# Antibody mutations against a Costars domain

The target is a eukaryotic Costars domain-containing protein.

Target sequence: MNDDTVTHEISLLVTAMKRMADPQPDGTYKTTFIKIFKDEVLEQQLESLVGTMKAAKKRGIIDFQGQMLLQGAHDNVEVTLKKP

Starting antibody Fv (H: heavy, L: light, each numbered sequentially; target residues have no prefix): VH: EVKLHQSGAELVNPGASVKISCKAPGYTSTKYFMEWVKQRPGHGLEWIGEIYSGYGMINYNEKFKDKATFTADTSSNTAYMQLSSLTSDDSAVYYCAKEGLAYWGQGTTVTVSS VL: DIELTQSPSSMYASLGERVTITCKASQDIKTESNWFQQKPGKSPKTLIYHTSTLRDGVPSRFSGSGSGQDYSLIISSLEFEDMGIYYCLQDYTDHLTFGGGTKLELK

Co-folded model of the target and the binder:
């Protein structure tokens, strides 16, 4: 596999967050894991949401507390889309 | 419940290598992080690292970067860990786990002969 | 690396007793502590995520608490099936670390 596929999936996540997350005064966007998880557009676009989110976090594109995202246990984890 | 199946026990000579497989069911996502964990008596559980099975994003525990090599085959939904230059300190049970350590394989015992 | 120190390393307890196992982190881990149980001959299994969130199917006698550097697993009334080894884990950083484990044995 190459970085182009992962980069593309991350770009889909970023687009979705700009659509559904709450813009902040500092230019970031914030939402919760469960809101991202339930987004029907992303569900159809991504094979593995959590994999894409962890990759985006490693690249510094989004941030969230911890390293694990499991539906139920982590529903209320805040996810931040960082400024470019 | 997701069940991960690991390859069988290994008895190997010092200095050799071993490759452990970890197969996820075909009904699960092929793109996930797979964690690898070592358990040696007296040392508890030790995180070795993780691989994103969607091609090559790997995070090694620094202690294991020269010992372990992760690969994955998404077509067979199987992750692999190779342990190189084996010594008695490498004798342990090795686990794979996925989804934030929520689902674990049954463990693979590696015994390095004296 | 973040070190997790569990106390005690082993203990004996009686059925019905309240058991407390502690986990101290070398730095603030912002409630990113998790607890695992391992019964003899079995793989570890998760009990608690994110300090206090029980995994589905875990008995309500298990609970977790803590903040900053100090975290605890509590068994309110010990059952025979609770014997085993308990581990804490931090996932605050992407270098996951486990505590040294606490072996819980029947008195």
């Amino acid at each position: 596999m190459n970085d182009d596929t992962v980069t593309h999936e991350i770009s889909l996540l970023v687009t979705a967050m700009k659509r559904m997350a709450d813009p902040q005064p500092d230019g970031t966007y914030k939402t919760t894991f469960i809101k991202i998880f339930k987004d029907e557009v992303l569900e159809q676009q991504l094979e593995s949401l959590v994999g894409t989110m962890k990759a985006a976090k490693k690249r510094g594109i989004i941030d969230f507390q911890g390293q694990m995202l499991l539906q139920g246990a982590h529903d209320n984890v805040e996810v931040t889309l960082k400024k470019p | 419940e997701v069940k991960l199946h690991q390859s069988g026990a290994e008895l190997v000579n010092p200095g050799a290598s071993v490759k452990i497989s970890c197969k996820a069911p075909g009904y699960t996502s092929t793109k996930y992080f797979m964690e690898w964990v070592k358990q040696r008596p007296g040392h508890g559980l030790e995180w070795i690292g993780e691989i994103y099975s969607g091609y090559g994003m790997i995070n090694y525990n620094e202690k294991f970067k020269d010992k372990a090599t992760f690969t994955a085959d998404t077509s067979s939904n199987t992750a692999y860990m190779q342990l190189s230059s084996l010594t008695s300190d490498d004798s342990a049970v090795y686990y794979c786990a996925k989804e934030g350590l929520a689902y674990w394989g049954q463990g693979t015992t590696v015994t390095v002969s004296s | 690396d973040i070190e997790l120190t569990q106390s005690p390393s082993s203990m004996y307890a009686s059925l019905g007793e309240r058991v407390t196992i502690t986990c101290k982190a070398s730095q603030d881990i912002k409630t990113e502590s998790n607890w695992f149980q391992q019964k003899p001959g079995k793989s570890p299994k998760t009990l608690i995520y994110h300090t206090s969130t029980l995994r589905d199917g875990v008995p309500s006698r298990f609970s977790g608490s803590g903040s900053g550097q100090d975290y605890s697993l509590i068994i309110s009334s010990l059952e025979f099936e609770d014997m085993g080894i308990y581990y804490c884990l931090q996932d605050y950083t992407d270098h996951l670390t486990f505590g040294g484990g606490t072996k819980l044995e029947l008195k």

All structures and binding effects here are model predictions, with nothing measured in a lab.

## 1. L:Leu96Ile

In the starting design, our first template, L:Leu96 of CDR-L3 rests against Gln67 in a target loop. The isoleucine variant scores below it. The new residue makes no steady contact, and H:Tyr55 loses Met1. Branching closer to the backbone probably spoils the reach to Gln67.

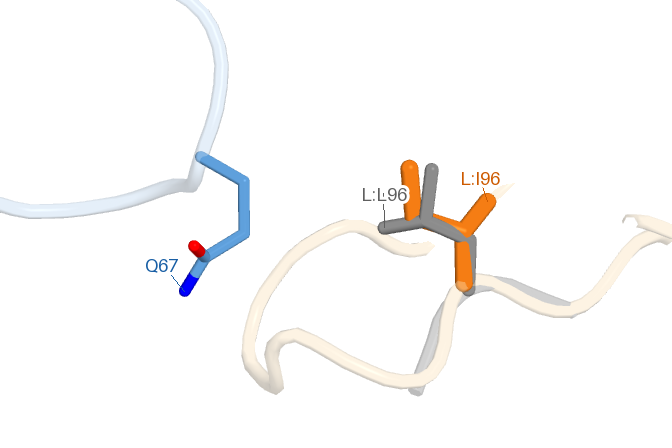
L:Leu96Ile beside Gln67, with the old side chain gray, the new one orange and target residues blue. Only one of the repeated predictions is pictured each time, with dashes for its possible hydrogen bonds; the discussion ignores those that don't recur across predictions.

## 2. H:Tyr52Phe, L:Tyr92Gln and L:Thr93Asn

H:Tyr52 in CDR-H2 lies against Gly51 on a target helix, while L:Tyr92 and L:Thr93 in CDR-L3 only graze Gln67. The combination scores above the template and replaces it. The contacts are essentially unchanged, so they cannot tell us which mutation helps. Glycine exposes a flat patch of helix that either ring can cover.

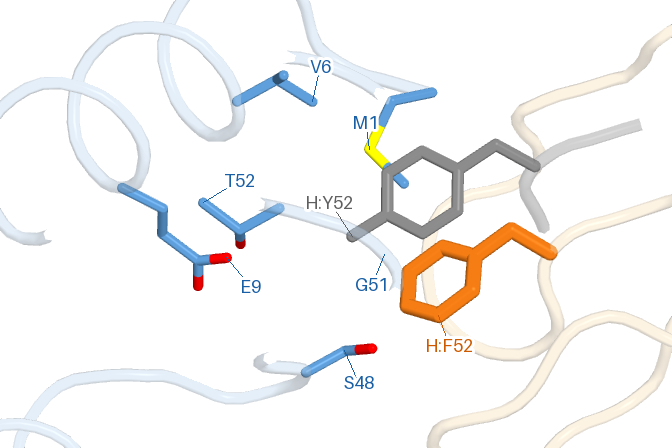
H:Tyr52Phe with Met1, Val6, Glu9, Ser48, Gly51 and Thr52.

## 3. L:Asp94Glu

L:Asp94 in CDR-L3 brushes Lys58 and Gln67. With glutamate, the design scores about level with the template, which stays. The longer acid forms a salt bridge with Lys58, but such pairs may earn little when water competes for both charges.

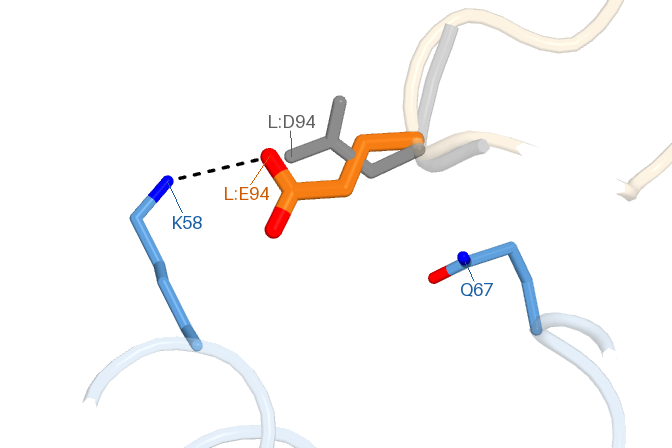
L:Asp94Glu with Lys58 and Gln67.

## 4. H:Phe33Arg, H:Glu50Tyr and H:Tyr55Leu

H:Phe33 in CDR-H1 covers Gly51 and Lys54. In CDR-H2, H:Glu50 forms a salt bridge with Lys54, and H:Tyr55 touches Met1 and Thr5 and hydrogen-bonds to Glu9. This variant scores far below the template, with no reliable binding pose. Removing an acid and adding arginine near Lys54 is a plausible cause, though no mutation is isolated.

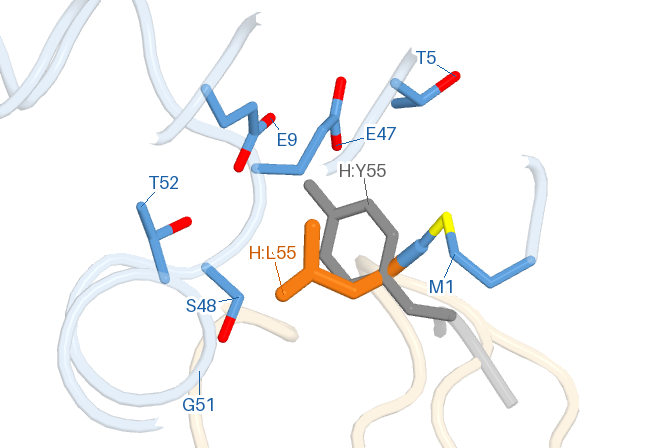
H:Tyr55Leu with target residues including Met1, Thr5 and Glu9.

## 5. H:Phe52Leu, H:Gly100Arg and L:Leu89Ala

H:Phe52 sits on Gly51, while H:Gly100 in CDR-H3 and L:Leu89 in CDR-L3 each skim Met68. Together the mutations score far below the template. H:Arg100 reaches Gln67 and Met68 but brings its positive charge close to Lys54. H:Leu52 only grazes Ser48 and Gly51, and L:Ala89 has no steady contact. Repulsion and poorer packing could both contribute.

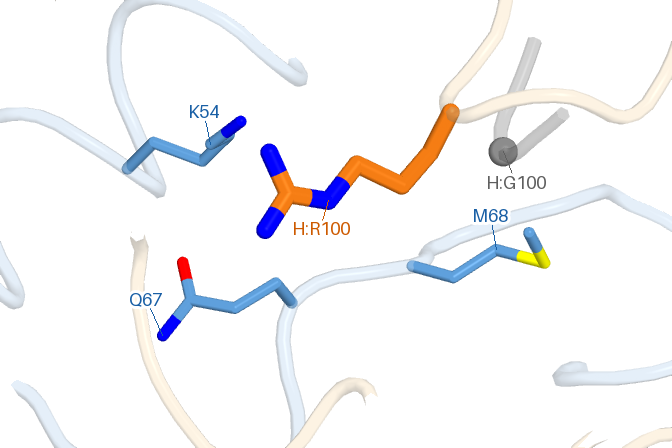
H:Gly100Arg with Lys54, Gln67 and Met68.

## 6. L:Leu89Gln

Now L:Leu89, with its light touch on Met68, changes alone. The result is a score far below the template. Glutamine has no steady target contact, and the losses spread: L:Asp91 stops packing against Met68, L:Leu96 leaves Gln67, and L:His50 loses its hydrogen bond to the Ala73 backbone. Leucine likely supports the surrounding loops, which would also fit the alanine result in variant 5.

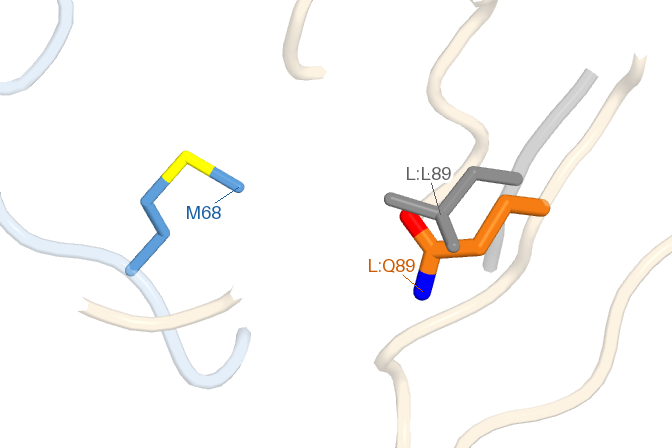
L:Leu89Gln beside Met68.

## 7. H:Ile58Asp

H:Ile58 in CDR-H2 has no steady contact with the target. Aspartate scores above the template and is carried forward. It makes no steady contact either, but its neighbors shift: H:Phe52 moves from Gly51 to Lys54, and H:Tyr55 trades Thr5 for Gly51. The benefit is presumably indirect, perhaps through loop shape or added negative charge facing a helix that carries lysines.

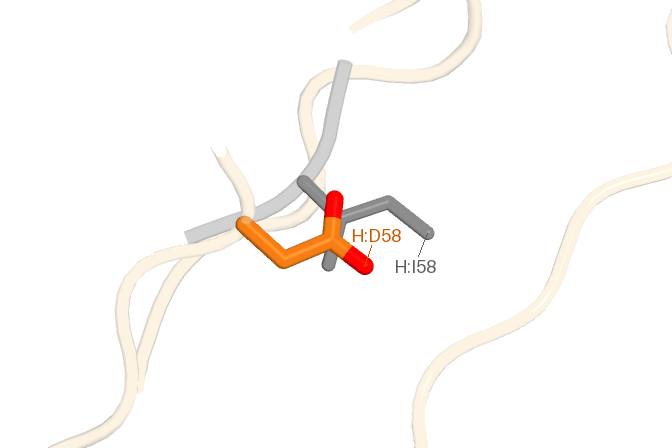
H:Ile58Asp, with no target residue close enough to draw.

## 8. L:Gln92Tyr

This mutation restores the original tyrosine where L:Gln92 grazes Gln67. The score is about the same, so the template keeps glutamine. Tyrosine touches Gln67 just as lightly, and H:Lys31 picks up Glu9. This hints that position 92 was not the main source of the gain in variant 2.

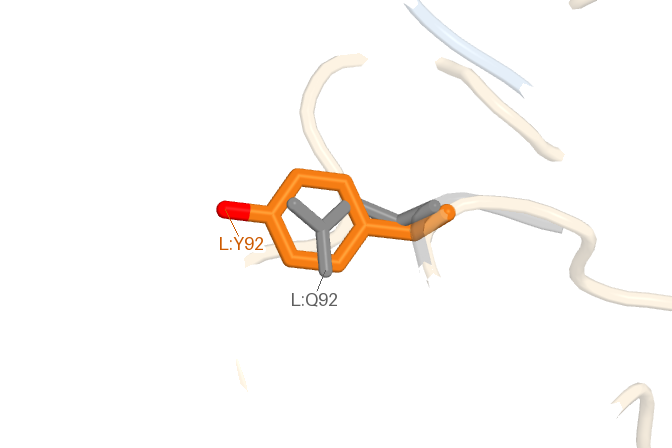
L:Gln92Tyr, with no target residue within drawing range.

## 9. H:Tyr55Ala

H:Tyr55 now lies across the helical residues Val6, Gly51 and Ala55. Cut back to alanine, the design scores roughly even with the template, which is retained. H:Ala55 only brushes Asp3 and Val6, but H:Phe52 leaves Lys54 for Val6 and Ala55. The neighboring ring may be compensating for the missing one.

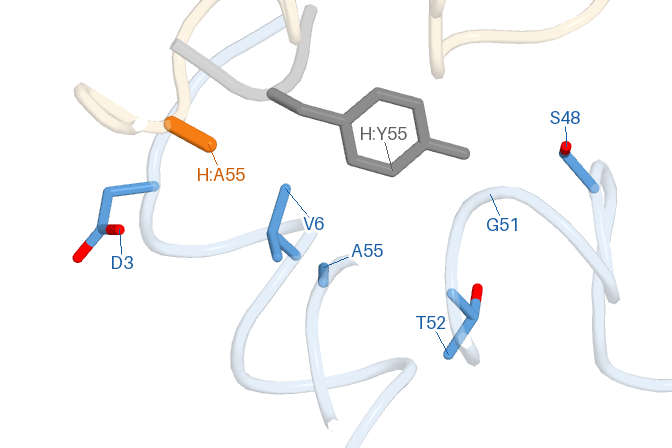
H:Tyr55Ala with target residues including Asp3, Val6, Gly51 and Ala55.

## 10. L:Asp91Leu

L:Asp91 in CDR-L3 nestles against Gly66, Gln67 and Met68. Its side chain hydrogen-bonds to the backbone of Gln67 and Met68, and its own backbone pairs with that of Gln67. Leucine scores below the template. The backbone pairing and Met68 packing survive, but the side-chain hydrogen bonds are gone. This loop seems to need a polar partner for its exposed backbone, which a hydrocarbon cannot supply.

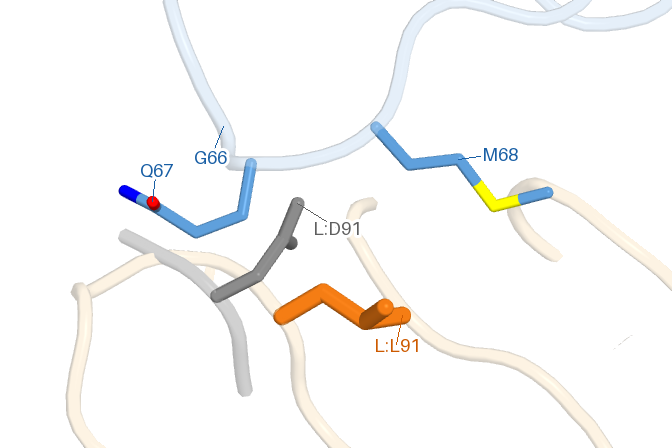
L:Asp91Leu with Gly66, Gln67 and Met68.

## 11. H:Ser29Lys

H:Ser29 in CDR-H1 makes glancing contact with Glu47. Lysine scores neither above nor below the template to any clear degree, and is not kept. It finds no steady partner, so having an acid nearby is apparently not enough to secure a salt bridge.

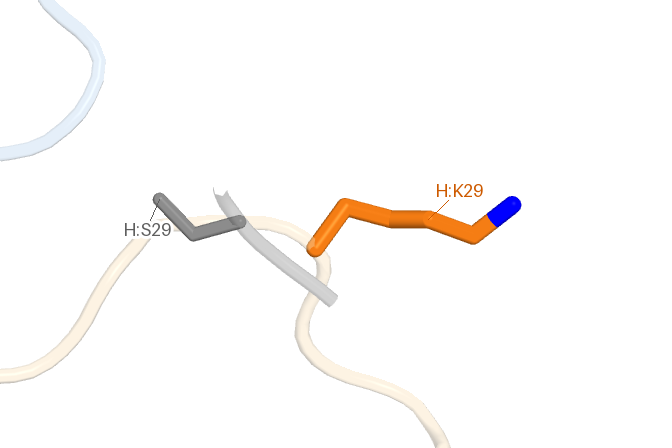
H:Ser29Lys, with the old binder laid onto the new pose and no target residue close enough to draw.

## 12. H:Phe52Tyr, H:Ala102Phe and L:Asp94Asn

H:Phe52 leans on Lys54, H:Ala102 in CDR-H3 meets Leu70, and L:Asp94 skims Lys58 and Gln67. The trio scores far below the template and yields no dependable pose. Since the starting design accommodated tyrosine at H:52, crowding of Leu70 by H:Phe102 is a reasonable suspect, but the effects cannot be separated.

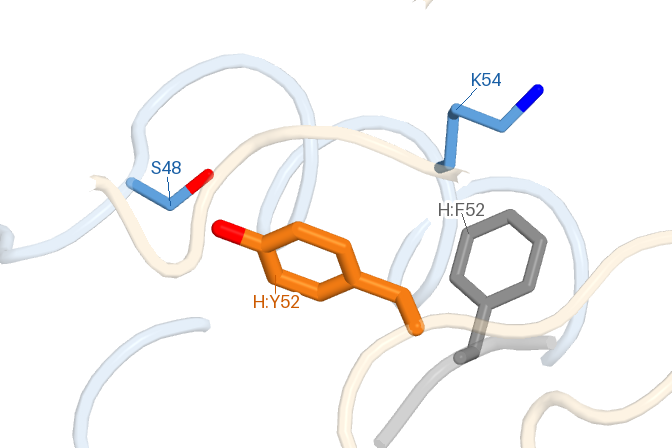
H:Phe52Tyr with Ser48 and Lys54, the variant laid onto the earlier design's pose.

## 13. L:Tyr49Val

The framework residue L:Tyr49 spreads over Met68, Leu70, Ala73 and His74 on the target's loop surface. Valine scores below the template. It retains only His74, probably because it is too short to span this largely hydrophobic patch.

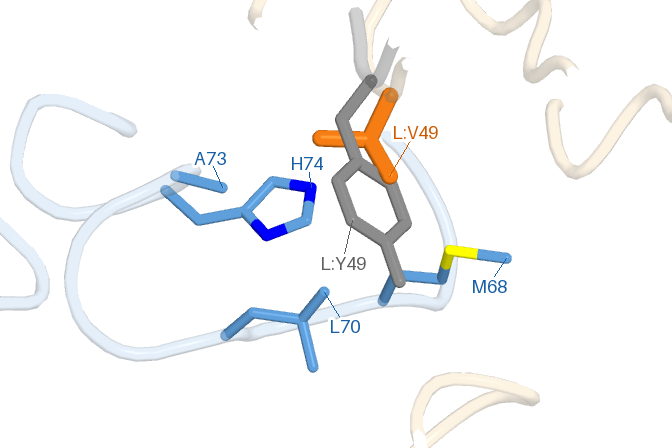
L:Tyr49Val with Met68, Leu70, Ala73 and His74.

## 14. H:Thr30Lys, L:Tyr49Leu and L:Asp94Gln

H:Thr30 in CDR-H1 hydrogen-bonds to Glu47, L:Tyr49 covers the same patch, and L:Asp94 lightly touches Lys58 and Gln67. This set scores below the template. H:Lys30 merely grazes Glu47, and L:Gln94 behaves much like the aspartate. L:Leu49 reaches Ala73 and His74 but misses Met68 and Leu70. That echoes the valine result, although the lost threonine hydrogen bond may matter too.

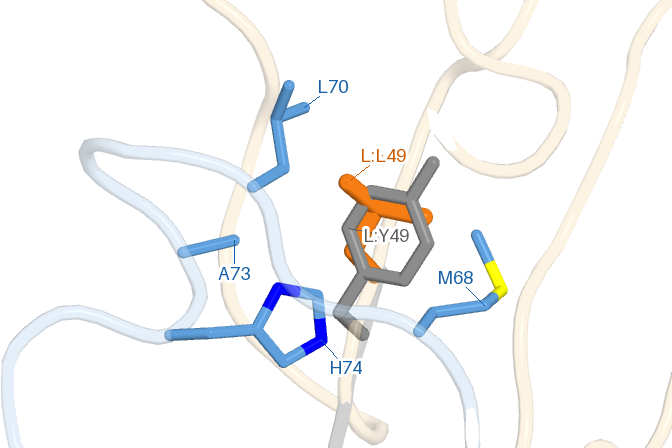
L:Tyr49Leu with Met68, Leu70, Ala73 and His74.

## 15. H:Tyr55Asn

Here asparagine replaces the ring that covers Val6, Gly51 and Ala55. The variant scores below the template. H:Asn55 keeps only Val6, and contacts rearrange elsewhere, including a new salt bridge from H:Glu35 to Lys54. Because alanine was tolerated, losing the ring cannot be the whole explanation. A polar amide may suit this nonpolar patch poorly, and H:Phe52 does not take over the vacated contacts this time.

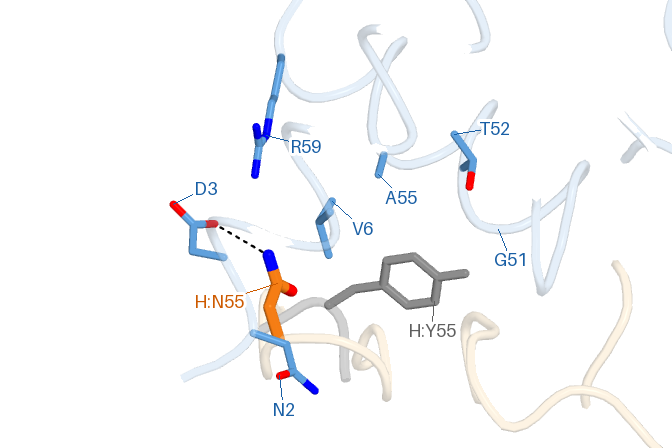
H:Tyr55Asn with target residues including Val6, Gly51 and Ala55.

## 16. H:Gly54Leu

H:Gly54 in CDR-H2 passes close to Asn2 and Val6. The leucine variant scores on a par with the template, so glycine stays. H:Leu54 packs against Glu47 while H:Met57 loses Lys58. There seems to be room here, but a hydrophobic side chain has little to gain beside an acid.

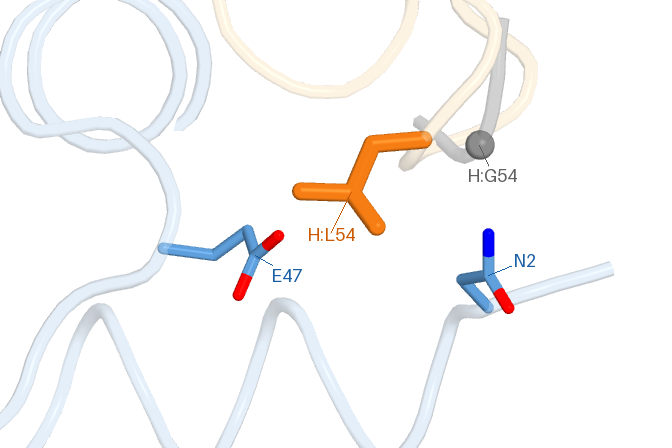
H:Gly54Leu with Asn2 and Glu47.

## 17. L:Glu32Gly

L:Glu32 in CDR-L1 presses against Gln65 and Gly66. Removing its side chain gives a design that scores above the template and takes its place. L:Gly32 only brushes Gln65. On the heavy chain, H:Thr30 gains packing with Glu47, H:Lys31 a backbone hydrogen bond to Ser48, and H:Phe52 its earlier Gly51 contact. H:Met57 loses Lys58, and L:Asp91 loses its bond to the Met68 backbone. Shedding a bulky charge with no positive partner on the target may let the whole Fv settle better.

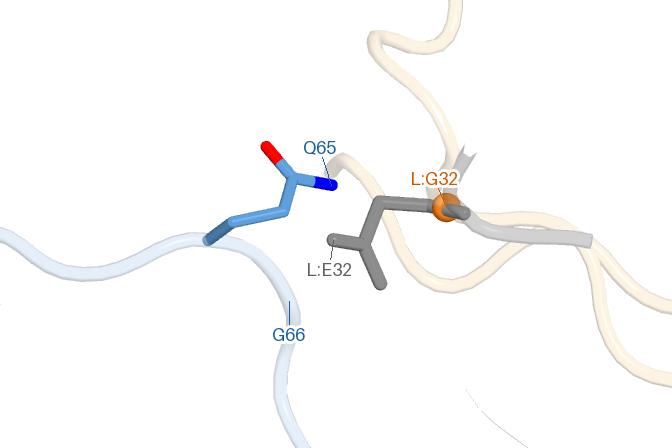
L:Glu32Gly with Gln65 and Gly66.

## What the predictions favor

Variant 17 is the best design overall, scoring far above the start with a confidently predicted interface. It carries H:Tyr52Phe, H:Ile58Asp, L:Glu32Gly, L:Tyr92Gln and L:Thr93Asn.

Final sequence: VH: EVKLHQSGAELVNPGASVKISCKAPGYTSTKYFMEWVKQRPGHGLEWIGEIFSGYGMDNYNEKFKDKATFTADTSSNTAYMQLSSLTSDDSAVYYCAKEGLAYWGQGTTVTVSS VL: DIELTQSPSSMYASLGERVTITCKASQDIKTGSNWFQQKPGKSPKTLIYHTSTLRDGVPSRFSGSGSGQDYSLIISSLEFEDMGIYYCLQDQNDHLTFGGGTKLELK

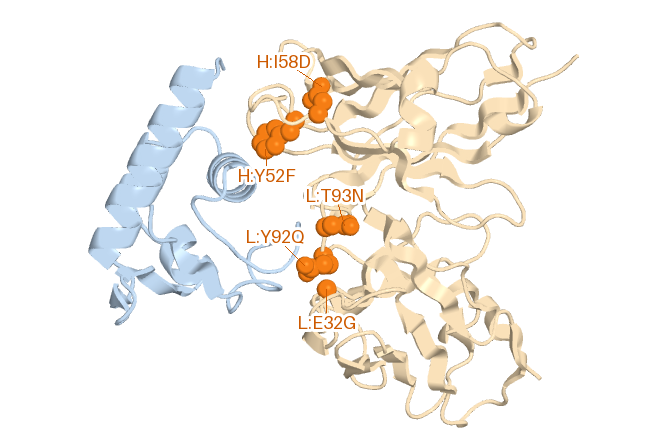
The final complex, with the target pale blue, the binder pale orange and side chains that differ from the start as orange spheres.

On the target loop from Gln65 to His74, the predictions favor a broad aromatic at L:49 over Met68, Leu70, Ala73 and His74, and aspartate at L:91 to bond with the Gln67 backbone. They also favor leucine at both L:89 and L:96, and glycine over glutamate at L:32.

On the helical face, the best model uses H:Phe33, H:Phe52 and H:Met57 to cover the stretch from Val50 to Ala55, while H:Thr30 and H:Lys31 supply polar contacts to Glu47. H:Tyr55 reaches widely and bonds to Glu9, though alanine was tolerated there and asparagine was not. Just outside the contact surface, aspartate is preferred to isoleucine at H:58.

The predictions argue against shrinking L:49, making L:91 hydrophobic or disturbing L:89. More tentatively, since the evidence comes from combined mutations, they disfavor positive charge near Lys54 and bulky residues at H:100 or H:102. An added contact alone, such as the salt bridge to Lys58, need not improve predicted binding.